# Designing a minibinder for a bacterial YdhG-like domain-containing protein

Target sequence: MTNEKENIKVNAFIDRLKQWQEEFKILREIINETELTEDYKWMHPCYTLDDKNVVIIQDFKHYCALLFEKGAIMEDPYQSLIQQTKNVQAARQLRFESLDEVNQRRDEIKWYVEEAIRIEKSGKKVPMKKLKTMICLKNYKQN

Starting binder: MKKLISLLKKAAKTKGDPEDLEKVLAEARKYKDQRDEAMNEAMKVLKEYGEEEDDSVLEQIAFALLLDVFNQ

Backbone model:
């Protein structure tokens, strides 16, 4: 049976993952229970409402994540949204370090995805300041 | 677009030195009408250099800051 929501490029991406493959499958399942449309952009699974990006699934060496493009104006009742640095204005992440964690947080994940949809439907935009020069990255020293 | 890619590669080699990343963001502003193409090319560079590092902090930060540039 063909799953009408599954994007073929996302299938290929997930099939080739060396880490986080099962986590991506669950995150995909949760997001596809919503009204978002699955797309493939910027080398990642990307989920849209009326062609506007709402949430992106990301893979990193030490975690996988959901990135919410308007995360700064979403409600955060689980206190789980992470600002990548103080200079990042709009995007926020949920981060996951194991399959068990994703499974334990299914209701939370669904809540944040639905909150992101609510924000997008509202038409609200993140208030943006012009980016300052001088981004302080030296604090992630390699030792 | 070649200059943007070159600046991204330099920033990756210097592990996100603030001056190098600032140059990336300044150059990226020229591509607001080409957001998807610019992000695709940036991700190719960042994914290549992220695999060479045990830490993908630069990829995470650069991605989010590039989005801010394109949303201004």
């Amino acid at each position: 049976m063909t799953n009408e929501k599954e994007n073929i490029k996302v299938n290929a991406f997930i099939d080739r993952l060396k880490q986080w493959q099962e986590e991506f499958k669950i995150l995909r399942e949760i997001i596809n229970e919503t009204e978002l449309t699955e797309d493939y952009k910027w080398m990642h699974p990307c989920y849209t409402l009326d062609d506007k990006n709402v949430v992106i699934i990301q893979d990193f060496k030490h975690y996988c994540a959901l990135l919410f493009e308007k995360g700064a104006i979403m409600e955060d009742p689980y206190q789980s949204l992470i600002q990548q640095t103080k200079n990042v204005q709009a995007a926020r992440q949920l981060r996951f370090e194991s399959l068990d964690e994703v499974n334990q947080r299914r209701d939370e994940i669904k809540w944040y995805v639905e909150e992101a949809i609510r924000i997008e439907k509202s038409g609200k935009k993140v208030p943006m300041k012009k980016l300052k020069t001088m981004i302080c990255l030296k604090n992630y020293k390699q030792n | 677009m070649k200059k943007l890619i070159s600046l991204l590669k330099k920033a990756a080699k210097t592990k996100g030195d603030p001056e190098d990343l600032e140059k990336v963001l300044a150059e990226a502003r020229k591509y607001k009408d080409q957001r998807d193409e610019a992000m695709n090319e940036a991700m190719k560079v960042l994914k290549e250099y992220g695999e060479e590092e045990d830490d993908s902090v630069l990829e995470q930060i650069a991605f989010a800051l590039l989005l801010d540039v394109f949303n201004q």

All structures and binding effects here were predicted by computation, and none was measured in an experiment.

## Trial 1

Modeling suggested that, upon swapping proline 18 to serine and phenylalanine 63 to aspartate, the binder lost affinity. The starting design remained the reference, the best design so far.

In helix 4, binder Phe63 had rested against the target's Trp42, Ile56 and Leu67, whereas Asp63 only hydrogen-bonded to target Gln58. A small, charged group probably suited this hydrophobic patch poorly. The helix 2 swap, which traded target Ile135 for Lys138, may also have contributed.

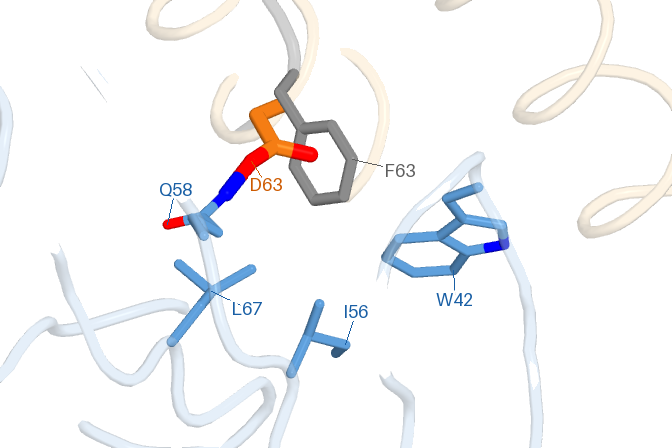
Phenylalanine 63 to aspartate near target Trp42, Ile56, Gln58 and Leu67, with the old side chain gray, the new one orange and the target blue. Throughout, dashed lines are the polar contacts of just the one model drawn; only those that persist from model to model count as bonds in the text.

## Trial 2

For the variant with glutamate 22 to glutamine and leucine 65 to arginine, the interface was predicted to bind better. It became the reference.

Binder Arg65 kept leucine's packing against target Asn87 and Val88 and added a hydrogen bond to the target's Asn143 backbone. Arginine can do both because its polar tip sits on a long hydrocarbon stem. Binder residue 22 meanwhile shifted from target Thr133 to Met134, so neither swap could take sole credit.

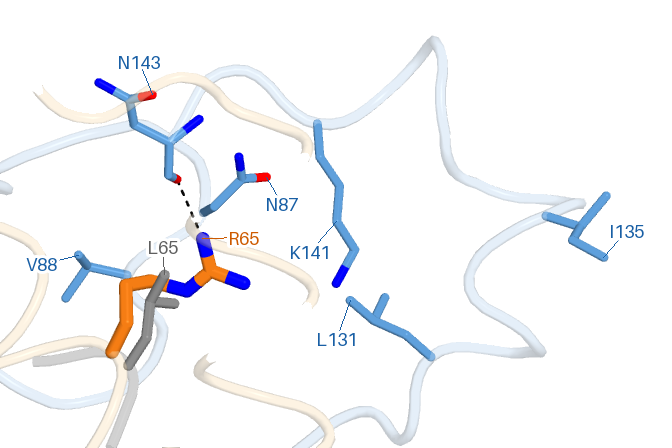
Leucine 65 to arginine, with target Asn87, Val88 and Asn143.

## Trial 3

The computed binding verdict on lysine 23 to glycine with glutamine 72 to tryptophan: worsened.

At the binder's C-terminus, Trp72 extended glutamine's contacts with target Met128 and Lys130 to Lys129 and Leu131, so the contacts did not explain the decline. Binder position 23 had no lasting target contact in either form, but glycine may have destabilized helix 2.

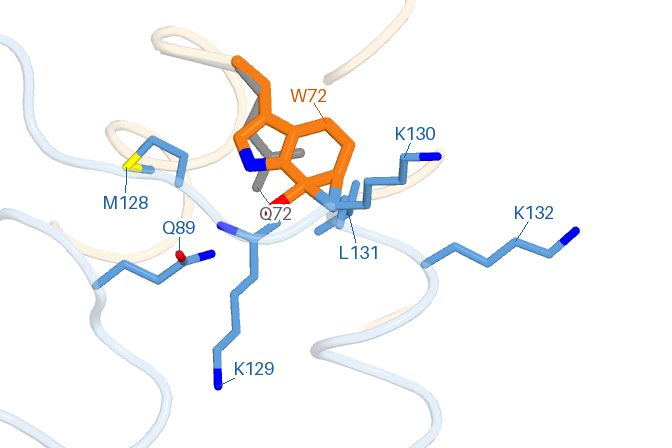
Glutamine 72 to tryptophan, with target Met128, Lys129, Lys130 and Leu131.

## Trial 4

Swapped into the reference, arginine 65 to threonine and aspartate 68 to methionine severely impaired predicted binding.

The variant could not be placed reliably on the target. Binder Asp68 had hydrogen-bonded to the backbone of target Gln89 and Ala90, a job methionine is ill-equipped for, and threonine lacked arginine's reach. Either swap could have loosened helix 4 from this target loop.

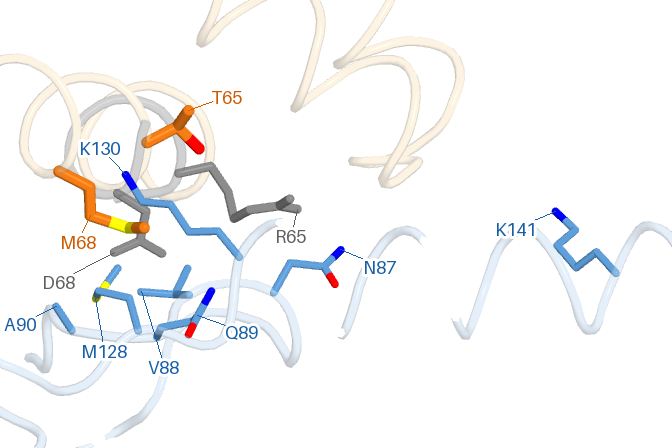
Aspartate 68 to methionine and arginine 65 to threonine, with target Asn87, Val88, Gln89 and Ala90.

## Trial 5

With glutamate 59 to tyrosine and glutamine 72 to tyrosine, the binder was expected to bind less avidly.

Binder Tyr59 kept its contact with target Phe60 and added packing and a hydrogen bond with target His44. Tyr72, however, only grazed target Met128, where glutamine had lain against both Met128 and Lys130. The loss at the terminus may have outweighed the added contacts.

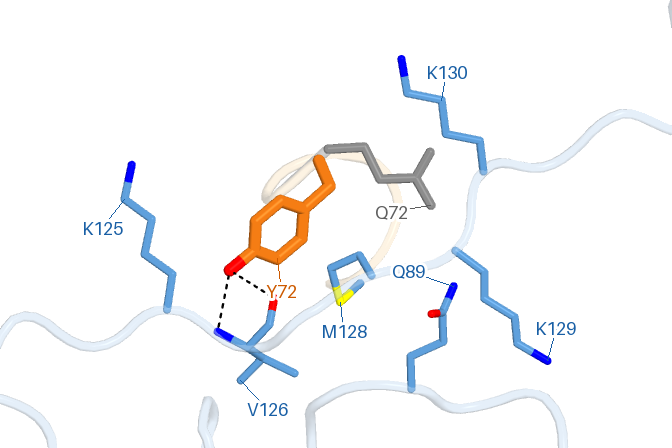
Glutamine 72 to tyrosine, with target Met128, Lys129 and Lys130.

## Trial 6

Introducing aspartate 36 to tryptophan and asparagine 40 to tryptophan brought a steep decline in predicted binding.

The modeled complex was too uncertain to interpret. Both original residues, a turn apart on binder helix 3, had hydrogen-bonded to target Trp42, Asn40 to its backbone. Two bulky rings probably could not reproduce that close polar fit.

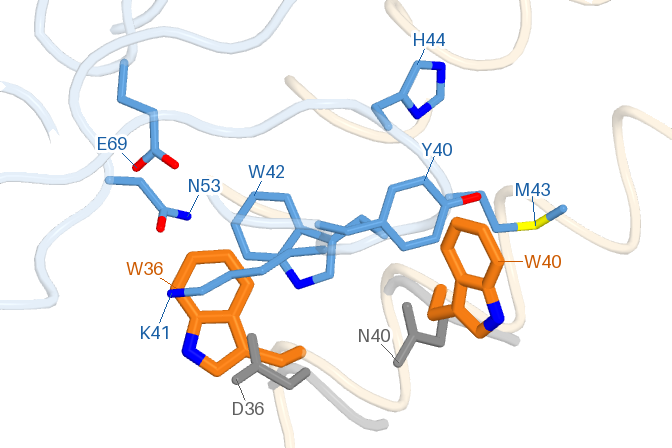
Aspartate 36 to tryptophan and asparagine 40 to tryptophan, laid onto the earlier design's pose near target Lys41, Trp42 and Met43.

## Trial 7

Modeling suggested that swapping isoleucine 61 to glutamine and phenylalanine 63 to tryptophan cost the binder affinity.

Binder Gln61 still touched target Thr85, and Trp63 added target His44 and Gln58 to phenylalanine's partners. However, binder Lys47 lost its salt bridge to target Asp59. The larger ring may have disturbed the fit, or glutamine may have packed less well than isoleucine.

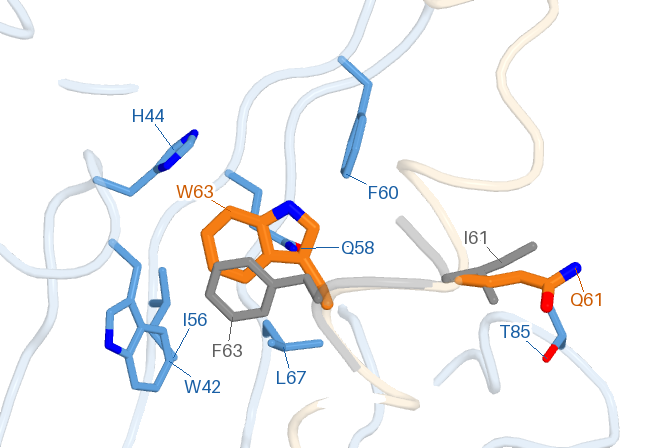
Phenylalanine 63 to tryptophan and isoleucine 61 to glutamine, with target Trp42, His44, Ile56, Gln58, Leu67 and Thr85.

## Trial 8

With proline 18 to asparagine and leucine 67 to phenylalanine, the interface was predicted to bind far worse.

Binder Leu67 had packed against target Trp42 and Glu69, but Phe67 kept only Glu69. Binder Pro18 had merely brushed the target, and Asn18 made no lasting contact. Losing the fit against Trp42 seemed the likelier cause, although proline could also have helped shape the start of helix 2.

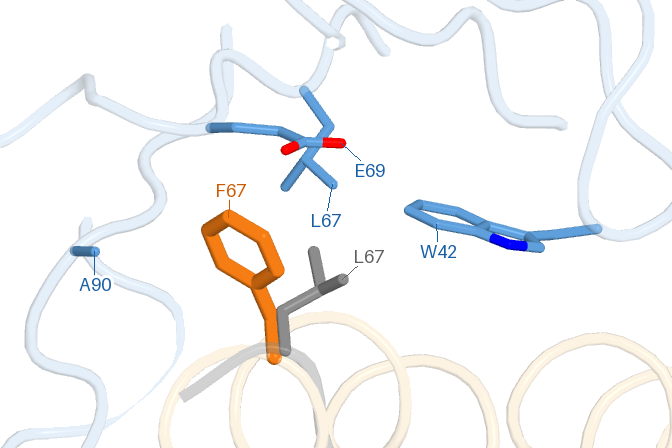
Leucine 67 to phenylalanine, with target Trp42 and Glu69.

## Trial 9

For lysine 32 to glutamine with glutamine 60 to phenylalanine, the predicted verdict was weaker binding.

Binder position 32, in a loop, had no persistent target contact before or after. The ring at binder position 60 lay against target Phe60 and Gln84 but gave up glutamine's hydrogen bond to target Tyr63. This site appeared to need a polar partner despite its aromatic surroundings.

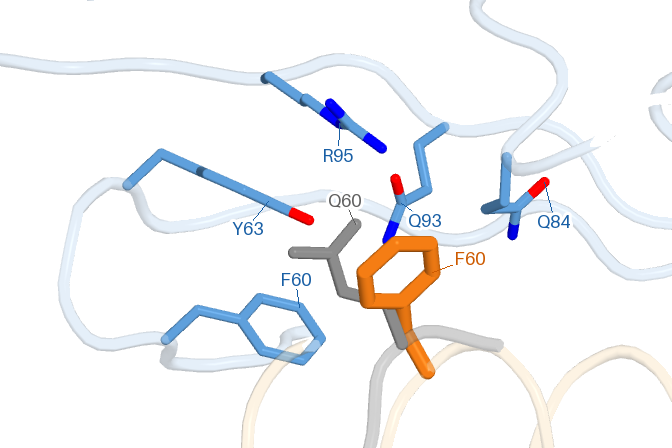
Glutamine 60 to phenylalanine, with target Phe60, Tyr63 and Gln84.

## Trial 10

Placed in the reference, glutamate 19 to tyrosine and glycine 50 to arginine boosted predicted binding. This variant became the new reference.

Neither binder position had engaged the target consistently. Now Tyr19 packed against target Tyr140, while Arg50 in helix 3 formed a salt bridge with target Asp59 and hydrogen-bonded to its backbone. Aromatic packing, charge pairing and removing a helical glycine could each have helped.

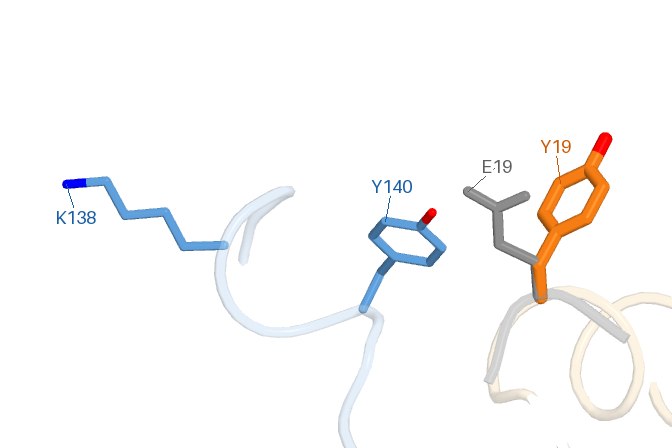
Glutamate 19 to tyrosine, with target Lys138 and Tyr140.

## Trial 11

With aspartate 36 to asparagine and arginine 65 to serine, the modeled binder bound much less avidly.

Binder Asn36 preserved the hydrogen bond to target Trp42. Ser65, though, scarcely reached target Val88 and lost target Asn87 and Asn143. As with threonine earlier, a short side chain seemed inadequate here, although removing the charge at position 36 may also have mattered.

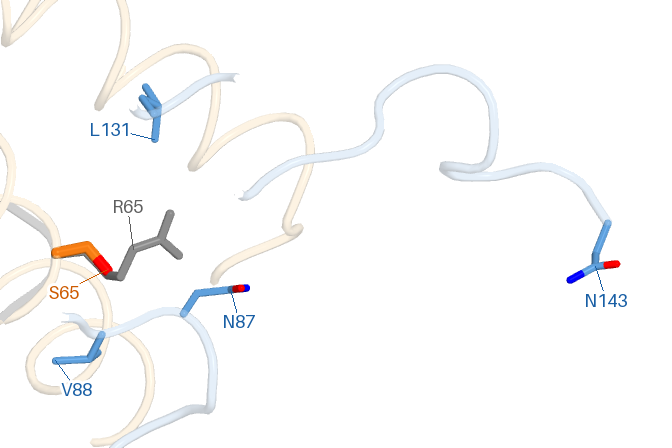
Arginine 65 to serine, with target Asn87, Val88 and Asn143.

## Trial 12

Swapping asparagine 40 to tryptophan and phenylalanine 63 to valine gave a sharp decline in computed binding.

Binder Trp40 lay against target Tyr40, Trp42 and Met43 but forfeited the hydrogen bond to the Trp42 backbone. Binder Val63 made only glancing contact with target Gln58 and Leu67, probably leaving the hydrophobic patch underfilled. Each swap thus removed an interaction with Trp42.

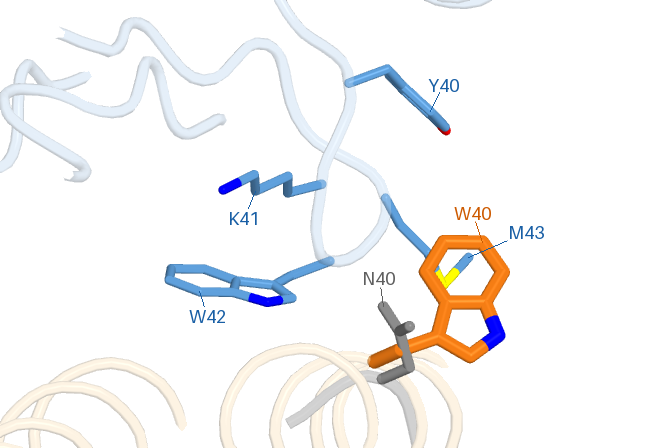
Asparagine 40 to tryptophan, with target Tyr40, Trp42 and Met43.

## Trial 13

Modeling suggested that, upon swapping arginine 50 to phenylalanine and aspartate 68 to phenylalanine, the binder lost a great deal of affinity.

No dependable binding arrangement emerged. Phenylalanine could supply neither binder Arg50's salt bridge to target Asp59 nor binder Asp68's hydrogen bonds to the backbone of target Gln89 and Ala90. Two polar anchors had presumably gone at once.

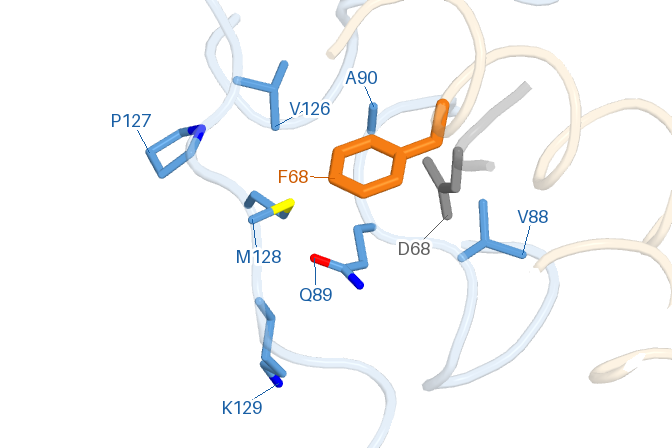
Aspartate 68 to phenylalanine, with target Gln89, Ala90 and Met128.

## Trial 14

For the variant with leucine 21 to glutamine and leucine 67 to valine, the predicted interface bound far worse.

Binder Gln21 lost leucine's contact with target Asn143. Binder Val67 still touched target Trp42 and Glu69, so the contacts hardly explained so large a drop. Valine is shorter than leucine and less suited to helices, and a polar residue at 21 may have unsettled the binder's own packing.

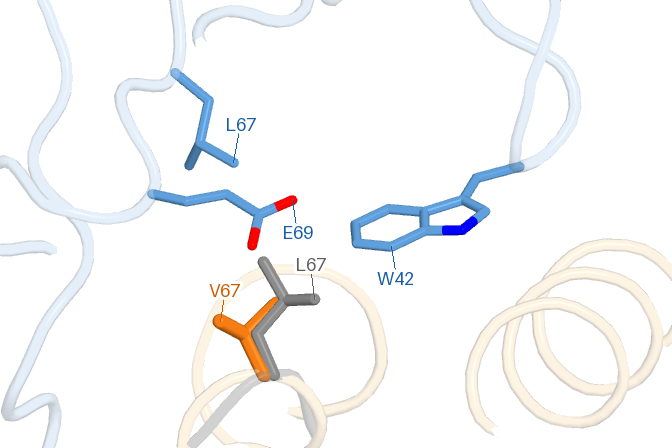
Leucine 67 to valine, with target Trp42 and Glu69.

## Trial 15

The modeled verdict on methionine 39 to serine with glutamine 72 to valine: greatly worsened binding.

The binder's position on the target became uncertain. Its Met39 had packed against target Trp42, and its Gln72 had touched target Leu131 and hydrogen-bonded to the target's Lys129 backbone. Serine offered little nonpolar surface and valine no polar side chain, so both contacts were plausibly compromised.

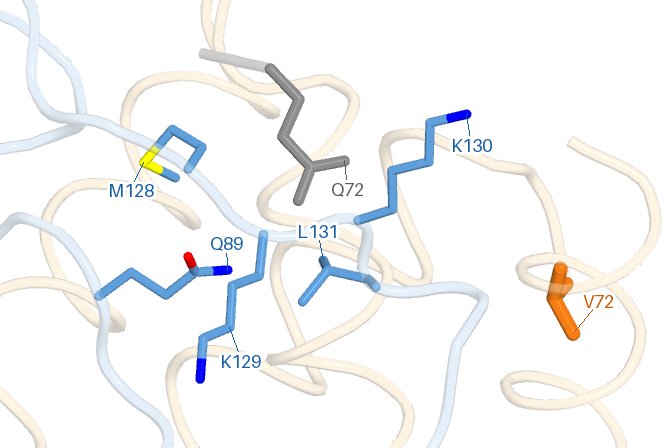
Glutamine 72 to valine, laid onto the earlier design's pose near target Met128, Lys129 and Leu131.

## Trial 16

Swapped into the reference, serine 56 to aspartate and glutamine 60 to asparagine strengthened predicted binding. Both were carried forward.

Unlike serine, binder Asp56 engaged the target, packing against Phe60 and hydrogen-bonding to the Lys61 backbone. Binder Asn60 kept the hydrogen bond to target Tyr63 and added one to target Gln93. Nearby, binder Asp54 gained a salt bridge with target Lys61. Together, these short polar side chains seemed to seat the start of helix 4 better.

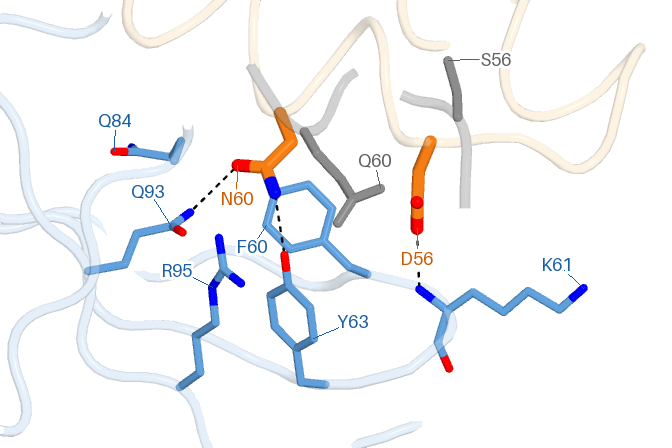
Glutamine 60 to asparagine and serine 56 to aspartate, with target Phe60, Lys61, Tyr63 and Gln93.

## Trial 17

With leucine 25 to valine and arginine 65 to glutamate, the binder was predicted to bind less avidly.

Binder Val25 left target Leu131 for Lys132, Thr133 and Met134. Binder Glu65 left target Asn87 and Val88, instead touching Met134 and hydrogen-bonding to Thr85 and the Ile135 backbone. Binder Gly16 and Leu21 also lost target Asn143. The new contacts apparently did not compensate.

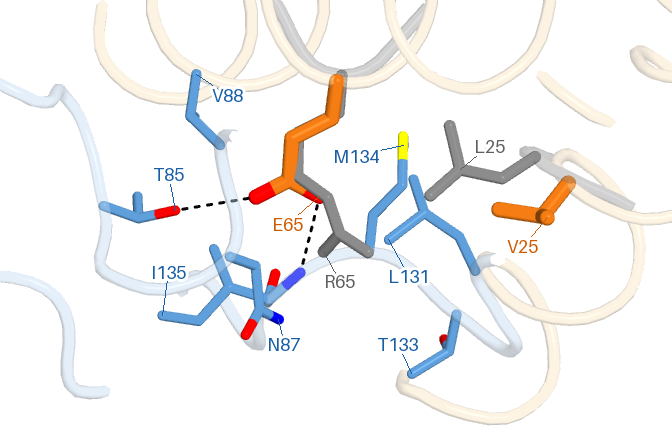
Arginine 65 to glutamate and leucine 25 to valine, with target Thr85, Asn87, Val88, Leu131 and Met134.

## What the target wants

The best design came from trial 16 and was predicted to bind far better than the start, with a confidently modeled interface. It carried Tyr19, Gln22, Arg50, Asp56, Asn60 and Arg65.

Final binder: MKKLISLLKKAAKTKGDPYDLQKVLAEARKYKDQRDEAMNEAMKVLKEYREEEDDDVLENIAFARLLDVFNQ

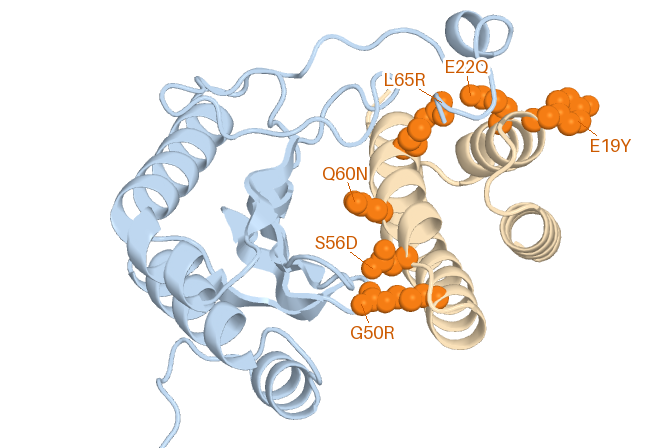
The final complex, with the target pale blue, the binder pale orange and side chains that differ from the start as orange spheres.

Because swaps came in pairs, preferences at single positions remained inferences. Around target Trp42, the predictions favored nonpolar packing from binder Met39, Phe63 and Leu67, with hydrogen bonds from binder Asp36 and Asn40. Phe63 also covered target Ile56 and Leu67.

Elsewhere they favored binder Arg50 opposite target Asp59, and short polar residues at binder positions 56 and 60 beside target Phe60, Lys61 and Tyr63. Binder position 65 appeared to need a long side chain against target Asn87 and Val88, while Asp68 and Gln72 bonded to target loop backbones. Binder Tyr19 and Gln22 had no steady target contact in the final model, leaving their value less clear.

The predictions argued against replacing hydrogen-bonding residues with hydrophobic ones, resizing the side chains at binder positions 63 and 67, shortening the one at 65, and adding bulk merely to touch more of the target.